The target is the ACT domain-containing protein from Adhaeribacter.

Target sequence: MSTKSQNNDLLKTPDETNQYIFVVESEDSLHISIRLYNIFSRRRIPVLDFQTSRLNGGERQRMLIIIEETKENVLKLQSQLLRQVEVITVNLFEPVSEKTGF

Starting nanobody, numbered sequentially along the chain rather than by an antibody scheme: QVQLQESGGGLVQAGGSLRLSCAASGSTFGLNFYGWYRQAPGKQRELVAVIVNGRAGYADSVKGRFTISRDNAKNTVYLQMDSLRPEDTAVYYCNAFNLGSSGGDYWGQGTQVTVSS

In silico complex, binder last:
């Protein structure tokens, strides 16, 4: 857990990490899943789960990606995933609320 | 083959609650992804909640108001919707599939949710 921040964080709580879920739909490409995985690996972000399925006779892939990060960073990662040419959608899901827990 | 059937939609006043159900039948025991999508008139379909390998996740627009759950014994997935707003008005669709396979994904026919102000 990183607690270090030096900029204008004096008025904010420290950034917390959570387990975020990406559900990605893309065109079917043999290399898309490897390329998406490498976005996290090059940043040394541990990937907690990475699963892919081919859909609708192989025209599309759906990928489940679970990482542990801050909300700020997952929003940046969402944008980077969307910039990949084969990617159609990137849905970001927040973990269960602390109040409702699953 | 898997069949999904949604139920529980209806008309409700803003601030109210509904629980949607998605009953799965057929060859269901490999399914490990369930999602709730919604589509309002004139808008694109939006994935709002998922439960995958036992983990629940929510789109920012519904976090804290919606709760997805699964009853394995009944092969049913629920979406509890609380604090409903007029912008939640949509047809809600259940989606399921088996992650890690090349089988098709499965969709229900949808259930209408209308939230009046």
């Amino acid at each position: 857990m990183s607690t270090k921040s030096q900029n204008n964080d004096l008025l904010k709580t420290p950034d917390e990490t959570n387990q975020y879920i990406f559900v990605v739909e893309s065109e079917d490409s043999l290399h898309i899943s490897i390329r998406l995985y490498n976005i996290f690996s090059r940043r040394r972000i541990p990937v907690l789960d990475f699963q892919t399925s081919r859909l609708n006779g192989g025209e599309r892939q759906r990928m489940l990606i679970i990482i542990e990060e801050t909300k700020e960073n997952v929003l940046k990662l969402q944008s980077q995933l969307l910039r990949q040419v084969e990617v159609i959608t990137v849905n970001l899901f927040e973990p269960v609320s602390e109040k409702t827990g699953f | 083959q898997v069949q999904l059937q949604e139920s529980g939609g209806g008309l409700v006043q803003a601030g109210g609650s509904l629980r949607l159900s998605c009953a799965a039948s057929g060859s269901t025991f490999g399914l490990n992804f369930y999602g709730w999508y919604r589509q309002a008139p004139g808008k694109q379909r939006e994935l709002v909640a998922v439960i995958v390998n036992g983990r629940a996740g929510y789109a920012d627009s519904v976090k804290g108001r919606f709760t997805i759950s699964r009853d394995n014994a009944k092969n049913t997935v629920y979406l509890q919707m609380d604090s409903l707003r007029p912008e939640d008005t949509a047809v809600y669709y259940c989606n399921a599939f088996n992650l890690g396979s090349s089988g098709g994904d499965y969709w229900g026919q949808g259930t209408q949710v209308t939230v009046s102000s």

Every structure and every effect on binding described here was computed with a structure prediction model; none was measured.

The first candidate carried one edit, S102T, in CDR3 of the starting nanobody, which was the running best at this point. The interaction made by the S102T variant was predicted to keep about the same strength as the running best, so the edit was not carried forward. S102 had sat at the edge of the interface, only just reaching the target's R54, and T102 made no steady contact at all. The binder's R55 also lost its hydrogen bond to the target's Q19. Serine and threonine are both small and hydroxyl-bearing, which probably explains why so little changed.

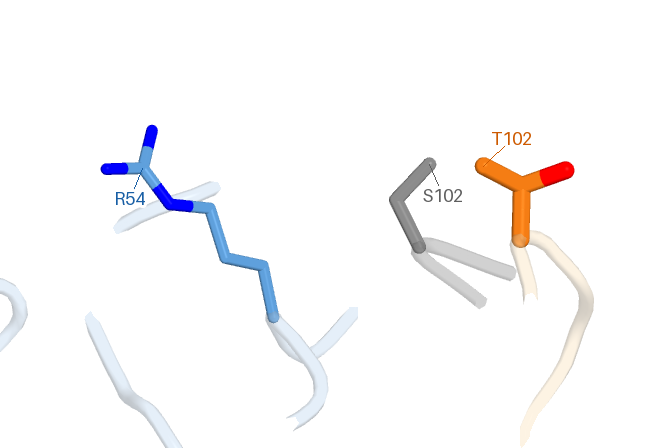
Close-up of S102T near the target's R54, with the old side chain in gray, the new one in orange and the target's residue in blue. Here and below, any dashes link polar atoms that lie close in one sampled model; only those that persist from model to model count as bonds in the text.

The next candidate combined G57K in CDR2 with S101T in CDR3. Introduced into the running best, the pair produced a large predicted loss in binding to the target, and the running best stayed as it was. G57 had lain close to the target's F93 and E94, and S101 close to S53 and R54, each touching only lightly. The model could not place the new variant with confidence, so there are no new contacts to read. A lysine near E94 might even have been expected to help by charge, so the cause remains open.

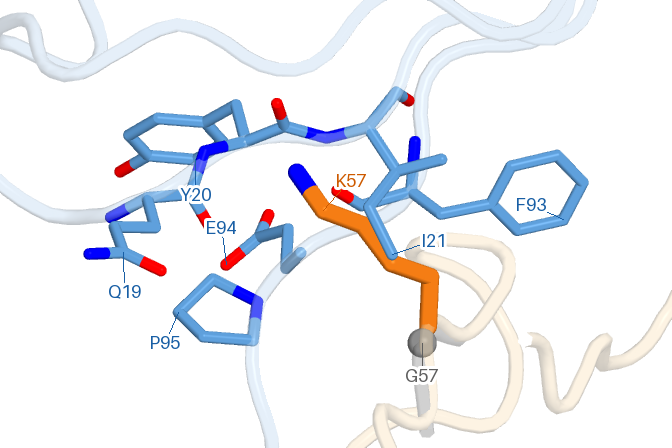
Close-up of G57K, laid onto the earlier design's pose, with the target's Q19, Y20, I21, F93, E94 and P95.

Four CDR3 edits came together in the following candidate: N98R, L99I, S101G and D105E. This variant showed better predicted binding, and all four edits were carried into the new running best. L99 had packed on the target's L64; I99 packed on both L64 and Q51. E105 kept the salt bridge that D105 had made with the target's R62, though it gave up packing on L55. R98 still only grazed S53, and G101 lost the light contacts of S101. The broader nonpolar contact at position 99 may have contributed, but nothing here separates the four edits.

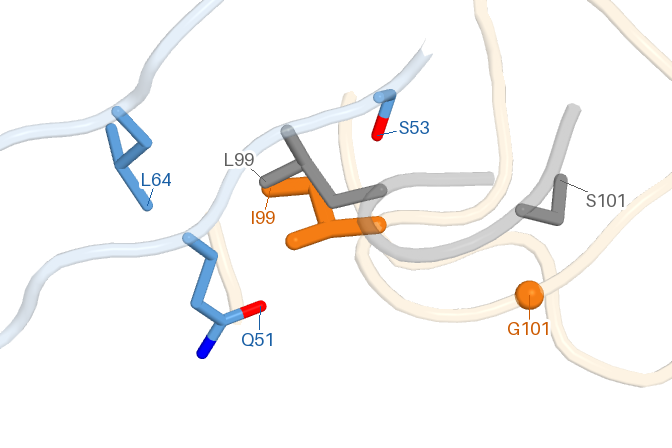
Close-up of L99I and S101G, with the target's Q51, S53 and L64.

R55G in CDR2 and I99R in CDR3 made up the next candidate. Taken on their own, these two edits appeared to disfavor binding in the prediction, and neither was kept. R55 had hydrogen-bonded to the target's Q19 and packed on I21 and I66; G55 made no steady contact. R99 gained a salt bridge with D49 and still packed on Q51, but no longer on L64. The whole pose shifted: F33 picked up L64 and V52 picked up I66, while Y58 lost its backbone pairing with E94 and D60 its salt bridge with K71. Probably one new salt bridge did not repay the contacts given up.

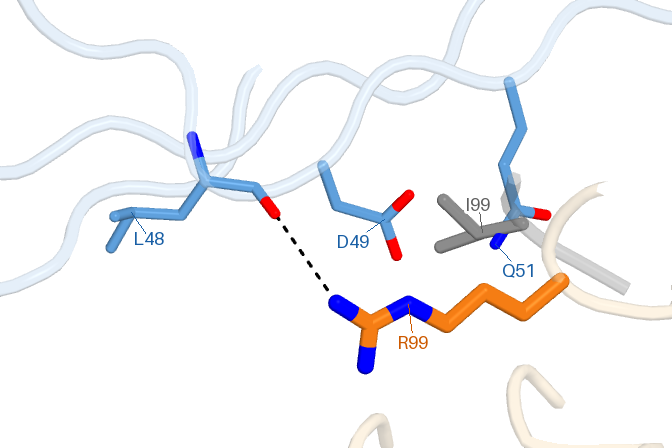
Close-up of I99R, with the old binder laid onto the new pose and the target's L48, D49 and Q51.

Another set of four followed: V50L, V52M and R55Y in CDR2, with E105M in CDR3. The interaction made by this variant was predicted to lose much of its strength against the running best, which remained in place. Before the edits, V50 packed on the target's F93, V52 packed on L64, R55 reached Q19, I21 and I66, and E105 held R62 in a salt bridge. No reliable placement came out for the variant, so its contacts are unknown. Methionine carries no charge, so losing the partner for R62 may be part of the reason, although the other three edits could matter as much.

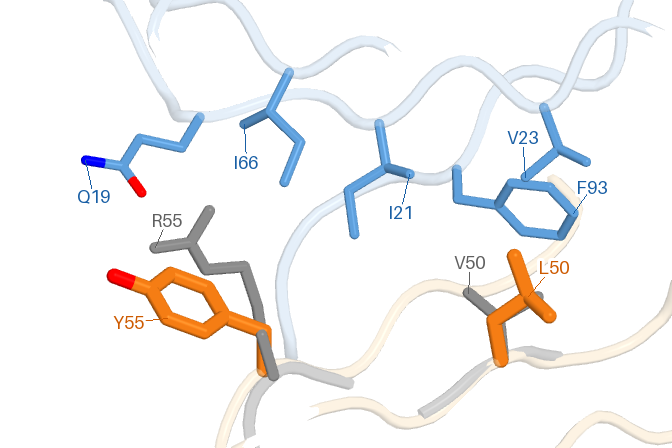
Close-up of R55Y and V50L, laid onto the earlier design's pose, with the target's Q19, I21, V23, I66 and F93.

The next candidate held V50Y, V52I and Y58F in CDR2 and G100S in CDR3. Introduced into the running best, the four edits produced a large predicted loss in binding to the target, and none was retained. V50 and V52 had packed on the target's F93 and L64. Y58 had paired backbone to backbone with E94 while packing on V96, and G100 had lightly touched Q51, T52 and S53. Here too the model gave no trustworthy pose. Tyrosine is much larger than valine and may have crowded the space beside F93, but the set cannot show which edit did the harm.

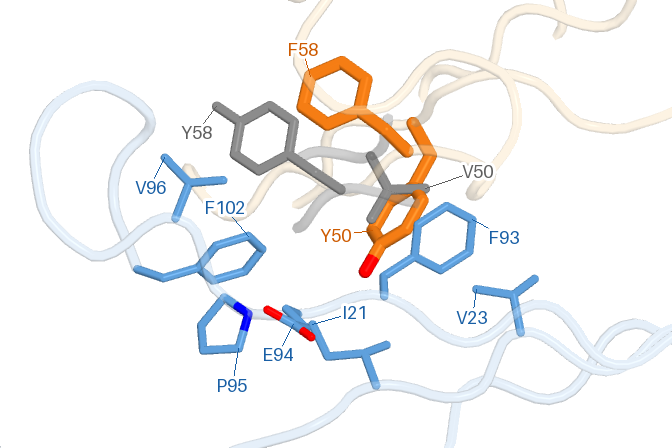
Close-up of Y58F and V50Y, with the target's I21, V23, F93, E94, P95, V96 and F102.

A single CDR3 edit, F97N, came next. The F97N variant showed far better predicted binding, and N97 entered the running best. F97 had packed on the target's S53 and R62. N97 hydrogen-bonded to both and also packed on L55. Contacts elsewhere grew too: F33 packed on R62, Y37 hydrogen-bonded to E25, and I99 reached T52. Asparagine is smaller than phenylalanine and can form hydrogen bonds that a phenyl ring cannot, which probably suited this partly polar spot. Because the edit stood alone, the predicted gain belongs to it.

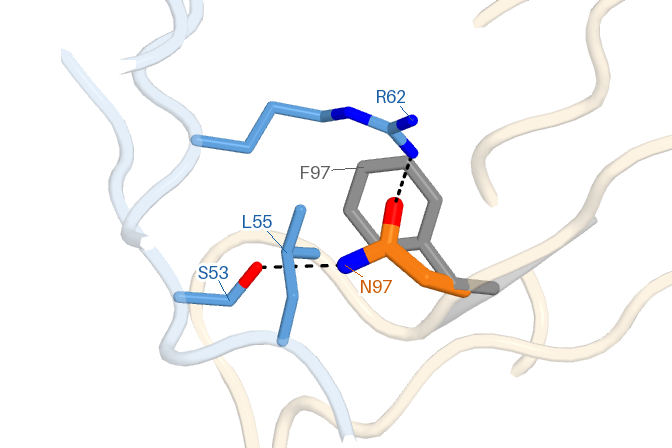
Close-up of F97N, with the target's S53, L55 and R62.

The following candidate joined N32A in CDR1, N53T in CDR2, and I99Y and E105Q in CDR3. Taken on their own, these edits appeared to disfavor binding strongly in the prediction, and the running best was unchanged. I99 had packed across the target's Q51, T52, R62, M63 and L64; Y99 kept only Q51, by packing and a hydrogen bond. Q105 still packed on L55 and hydrogen-bonded to N56 and R62, but the salt bridge with R62 was gone, as was the nearby like charge of E25. A32 lost a faint contact with Q51, while T53 touched D49 and Q51 as lightly as N53 had. L47 lost N91, and G100 and G104 lost their backbone pairings with T52 and R54. The shrunken nonpolar contact at position 99 is a likely contributor.

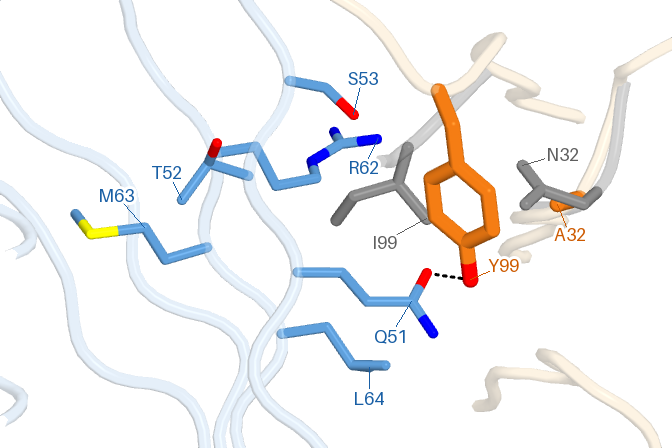
Close-up of I99Y and N32A, with the target's Q51, T52, S53, R62, M63 and L64.

Four more CDR3 edits were then tried together: N95S, R98S, G100R and G101N. The interaction made by this variant was predicted to be far weaker than that of the running best, and the edits were dropped. N95 had hydrogen-bonded to the target's R62, and G100 had paired backbone to backbone with T52, while R98 and G101 only brushed S53 and T52. The variant could not be positioned confidently. Arginine's bulk in place of glycine at position 100 may have disturbed the pairing with T52, though the edits were not separated.

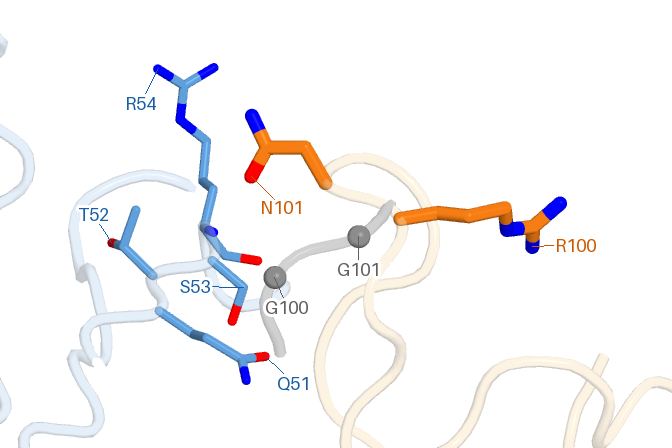
Close-up of G100R and G101N, laid onto the earlier design's pose, with the target's Q51, T52, S53 and R54.

The next candidate returned to position 97 with N97R. Introduced into the running best, N97R produced a large predicted loss in binding to the target, so N97 stayed. That asparagine had hydrogen-bonded to the target's S53 and R62 and packed on L55. Where R97 would settle is uncertain, since the model was not confident of the complex. The likeliest reason is charge: a second arginine would be pushed away by R62.

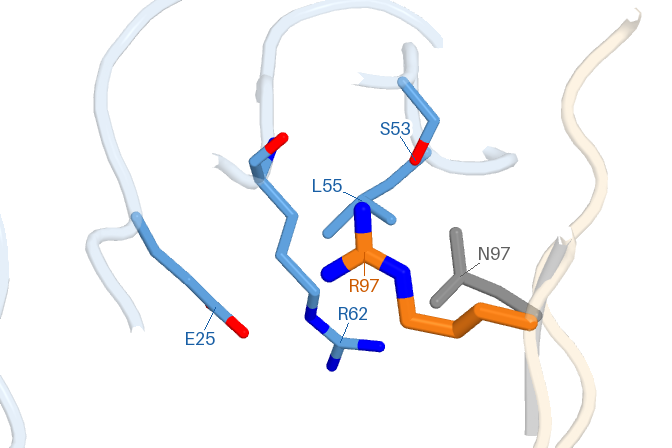
Close-up of N97R, laid onto the earlier design's pose, with the target's E25, S53, L55 and R62.

G57Y, in CDR2, was the sole edit of the following candidate. The G57Y variant showed poorer predicted binding, and glycine was kept. G57 had lightly touched the target's I21, F93 and E94, whereas Y57 packed firmly on I21 and F93. The one contact lost elsewhere was R55 against I66. On paper that looks like a fair exchange, so the contacts do not explain the result.

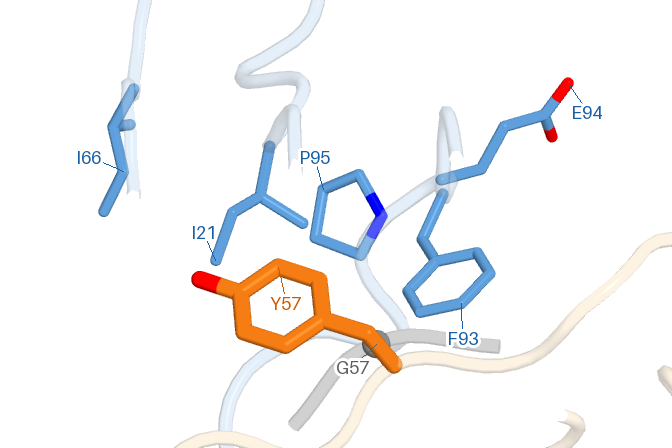
Close-up of G57Y, with the target's I21, I66, F93, E94 and P95.

N95P, at the beginning of CDR3, was also tested alone. Taken on its own, N95P appeared to disfavor binding strongly in the prediction, and N95 was retained. N95 had hydrogen-bonded to the target's R62; P95 made no steady contact. The damage spread along the loop, as N97 lost its hydrogen bonds to S53 and R62, and I99 stopped packing on T52. Proline's side chain cannot hydrogen-bond, and its rigid ring may also have altered the loop.

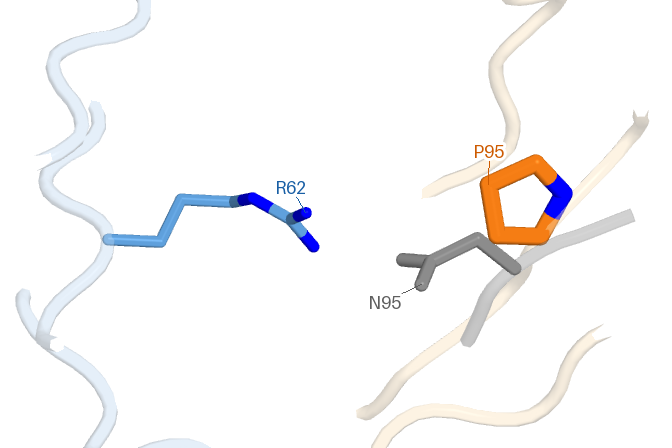
Close-up of N95P, with the target's R62.

The next candidate brought together G57P in CDR2 and N97D, I99Q and G104A in CDR3. The interaction made by this variant was predicted to lose a great deal of strength against the running best, which stood. P57 packed on the target's I21 and F93. D97 formed a salt bridge with R62 but lost S53 and L55, and Q99 exchanged its broad packing for hydrogen bonds to S53 and R62. A104 no longer made G104's backbone pairing with R54. The pose shifted as well: R45 and Y37 gained contact with E25, R45 also came near the like charge of R60, F33 lost V23, R55 lost I66, and K63 lost its salt bridge with E94. Polar glutamine was probably a poor substitute for isoleucine near M63 and L64, but it was one edit of four.

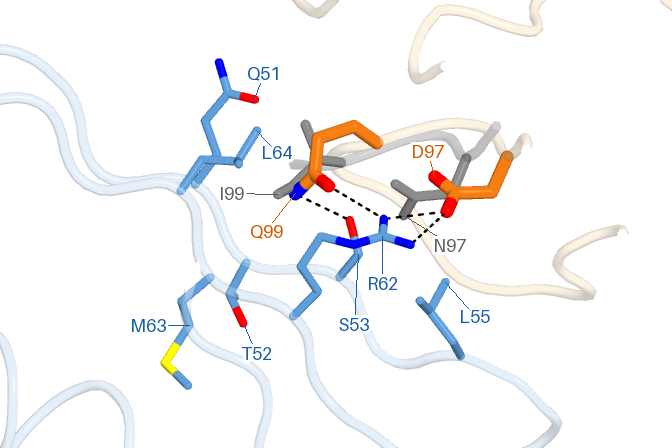
Close-up of I99Q and N97D, with the target's Q51, T52, S53, L55, R62, M63 and L64.

G100K, in CDR3, came by itself. Introduced into the running best, G100K produced a predicted loss in binding to the target, and G100 remained. The glycine had paired backbone to backbone with the target's T52. K100 packed on Q51 instead, and that pairing disappeared. R55 also lost I66, and I99 lost T52 and M63. Lysine's long side chain probably did not fit where the bare glycine had let the two backbones meet.

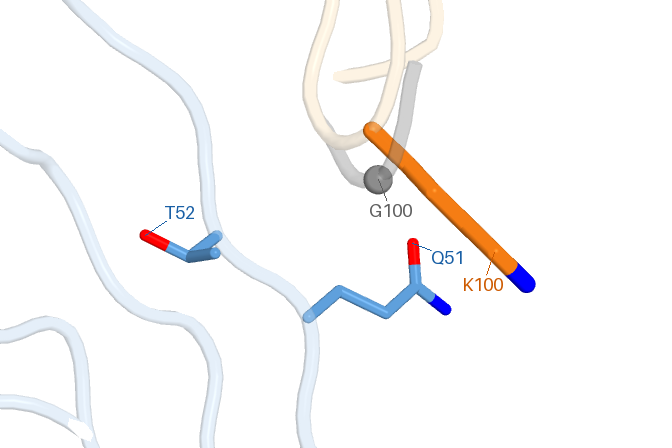
Close-up of G100K, with the target's Q51 and T52.

The following candidate paired G57W in CDR2 with G103N in CDR3. This variant showed better predicted binding, and both edits were carried forward. W57 packed on the target's Q19, Y20, I21, I66, F93, E94 and P95, where G57 had made only light contacts. N103, like G103, stayed at the margin, near R54. F33 gained L64, A59 gained F93, and the backbone of R98 hydrogen-bonded to S53. In exchange, Y37 lost its hydrogen bond to E25, R55 lost I66 and I99 lost T52. Tryptophan's large aromatic surface probably suited the nonpolar I21, I66 and F93, though the share due to G103N is unknown.

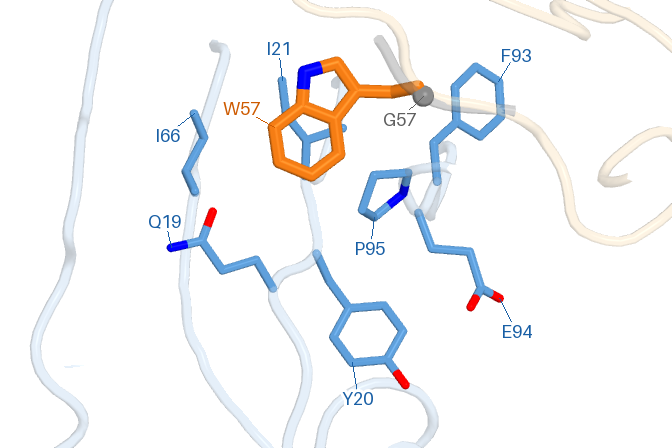
Close-up of G57W, with the target's Q19, Y20, I21, I66, F93, E94 and P95.

Y58V in CDR2 and G101Y in CDR3 formed the next candidate. Taken on their own, the two edits appeared to be close to binding-neutral in the prediction, and the running best was left alone. V58 kept both the backbone pairing with the target's E94 and the packing on V96. Y101 only skimmed S53 and R54, losing the backbone pairing G101 had made with R54. N53 gained a hydrogen bond to Q51, and A56 gained backbone pairing and packing with V96, while R98 lost S53. Gains and losses may simply have balanced.

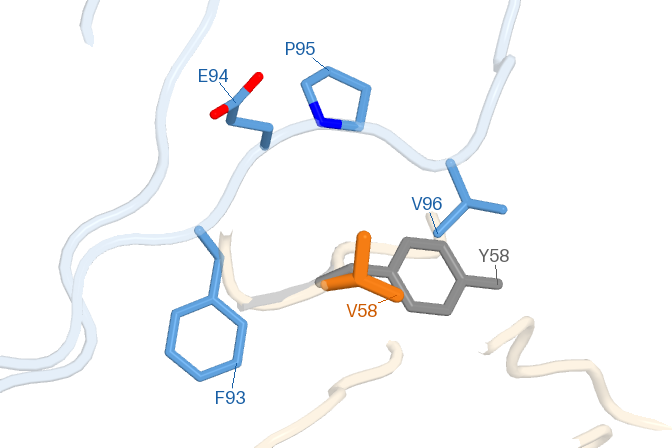
Close-up of Y58V, with the target's F93, E94, P95 and V96.

The candidate after that carried R55L in CDR2 and G104S in CDR3. The interaction made by this variant was predicted to be much weaker than that of the running best, so both edits were set aside. R55 had hydrogen-bonded to the target's Q19, and L55 made no steady contact. S104 lost the backbone pairing of G104 with R54, and S102 stopped packing on R54. Y37 regained its hydrogen bond to E25. Leucine's side chain cannot hydrogen-bond, which probably accounts for the loss of Q19, but the two edits cannot be weighed separately.

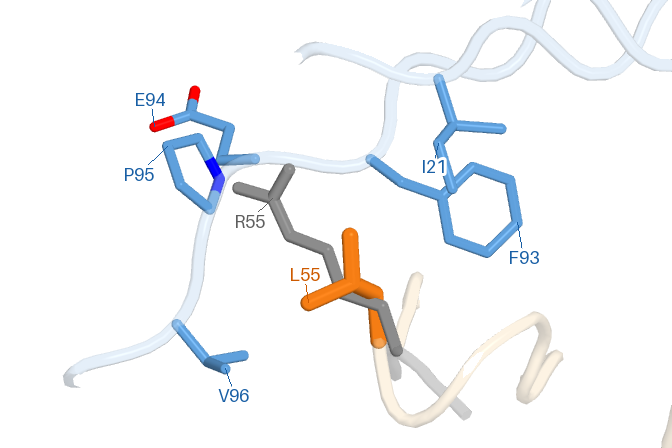
Close-up of R55L, with the old binder laid onto the new pose and the target's I21, F93, E94, P95 and V96.

Position 97 was edited again, this time by N97M alone. Introduced into the running best, N97M produced no clear net change in predicted binding to the target, and N97 was kept. M97 gave up the hydrogen bonds to the target's S53 and R62 but packed on both, as well as on L55. Further along CDR3, the backbone bonds of R98 to S53 and of G100 to T52 vanished, as did S102's packing on R54. Methionine's larger nonpolar surface may have made up for the polar contacts lost.

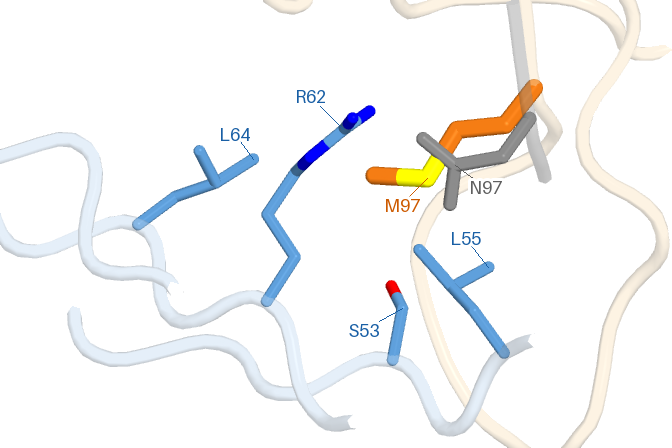
Close-up of N97M, with the target's S53, L55, R62 and L64.

F33W in CDR1 and G101N in CDR3 were then introduced together. This variant showed far poorer predicted binding, and the running best held. W33 packed on the target's V23, R62 and L64, exactly as F33 had. N101 lost the backbone pairing with R54, L47 lost N91, and N97 lost both its packing on L55 and its hydrogen bond to R62. Tryptophan is larger than phenylalanine and may have crowded its neighbors, but the contacts do not settle which edit was responsible.

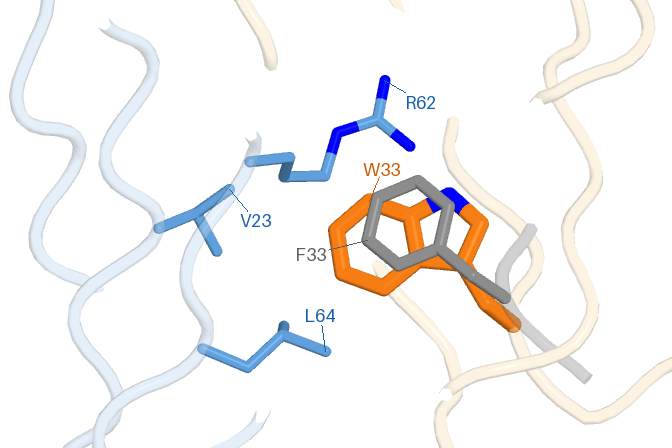
Close-up of F33W, with the target's V23, R62 and L64.

The overall best was therefore the candidate that introduced G57W and G103N, on top of the earlier F97N, N98R, L99I, S101G and D105E. It was predicted to bind far better than the starting nanobody.

Best design: QVQLQESGGGLVQAGGSLRLSCAASGSTFGLNFYGWYRQAPGKQRELVAVIVNGRAWYADSVKGRFTISRDNAKNTVYLQMDSLRPEDTAVYYCNANRIGGSNGEYWGQGTQVTVSS

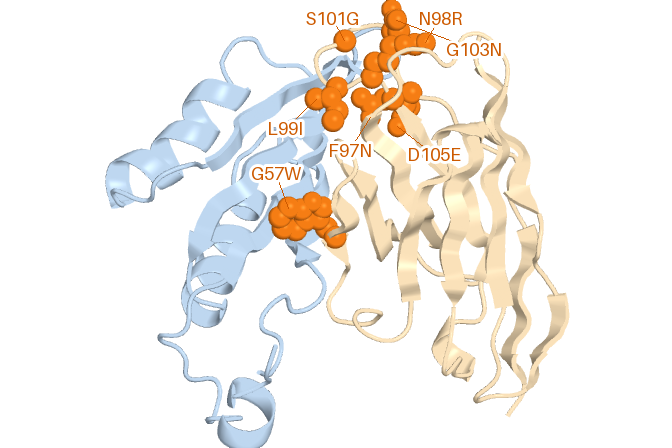
The whole final complex, with the target in pale blue, the binder in pale orange and the side chains that differ from the start as orange spheres.

For this target, the predictions favor a binder that covers the nonpolar patches and answers R62 with the right chemistry. F33, L47, V50 and V52 supply nonpolar packing around V23, L64 and F93; larger side chains at 33 and 50 appeared only in sets that fared worse. At position 57, a broad tryptophan over I21, I66 and F93 was favored alongside G103N, whereas tyrosine alone was not, so aromaticity by itself is not enough.

R62 is the polar center. N95 should keep its hydrogen bond there, since proline alone was strongly disfavored. Position 97 accepted asparagine or methionine about equally; phenylalanine was much weaker, and arginine, which shares R62's charge, is best avoided. An acid at 105 can form a salt bridge with R62, and the sets that replaced it with a neutral residue all ranked much lower. R55, through its hydrogen bond to Q19, also looks worth keeping, though it was never edited alone.

Position 99 seems to want a compact nonpolar side chain against Q51 and L64: arginine, tyrosine and glutamine each appeared in losing sets. G100 should stay small so that its backbone can meet T52, as lysine alone was unfavorable there. G104 probably deserves the same care beside R54, on less certain evidence. Position 58 seems more forgiving, because valine preserved its contacts with E94 and V96. The salt bridges from D60 to K71 and from K63 to E94 are part of the modelled interface, but their side chains were never varied, so their worth remains untested.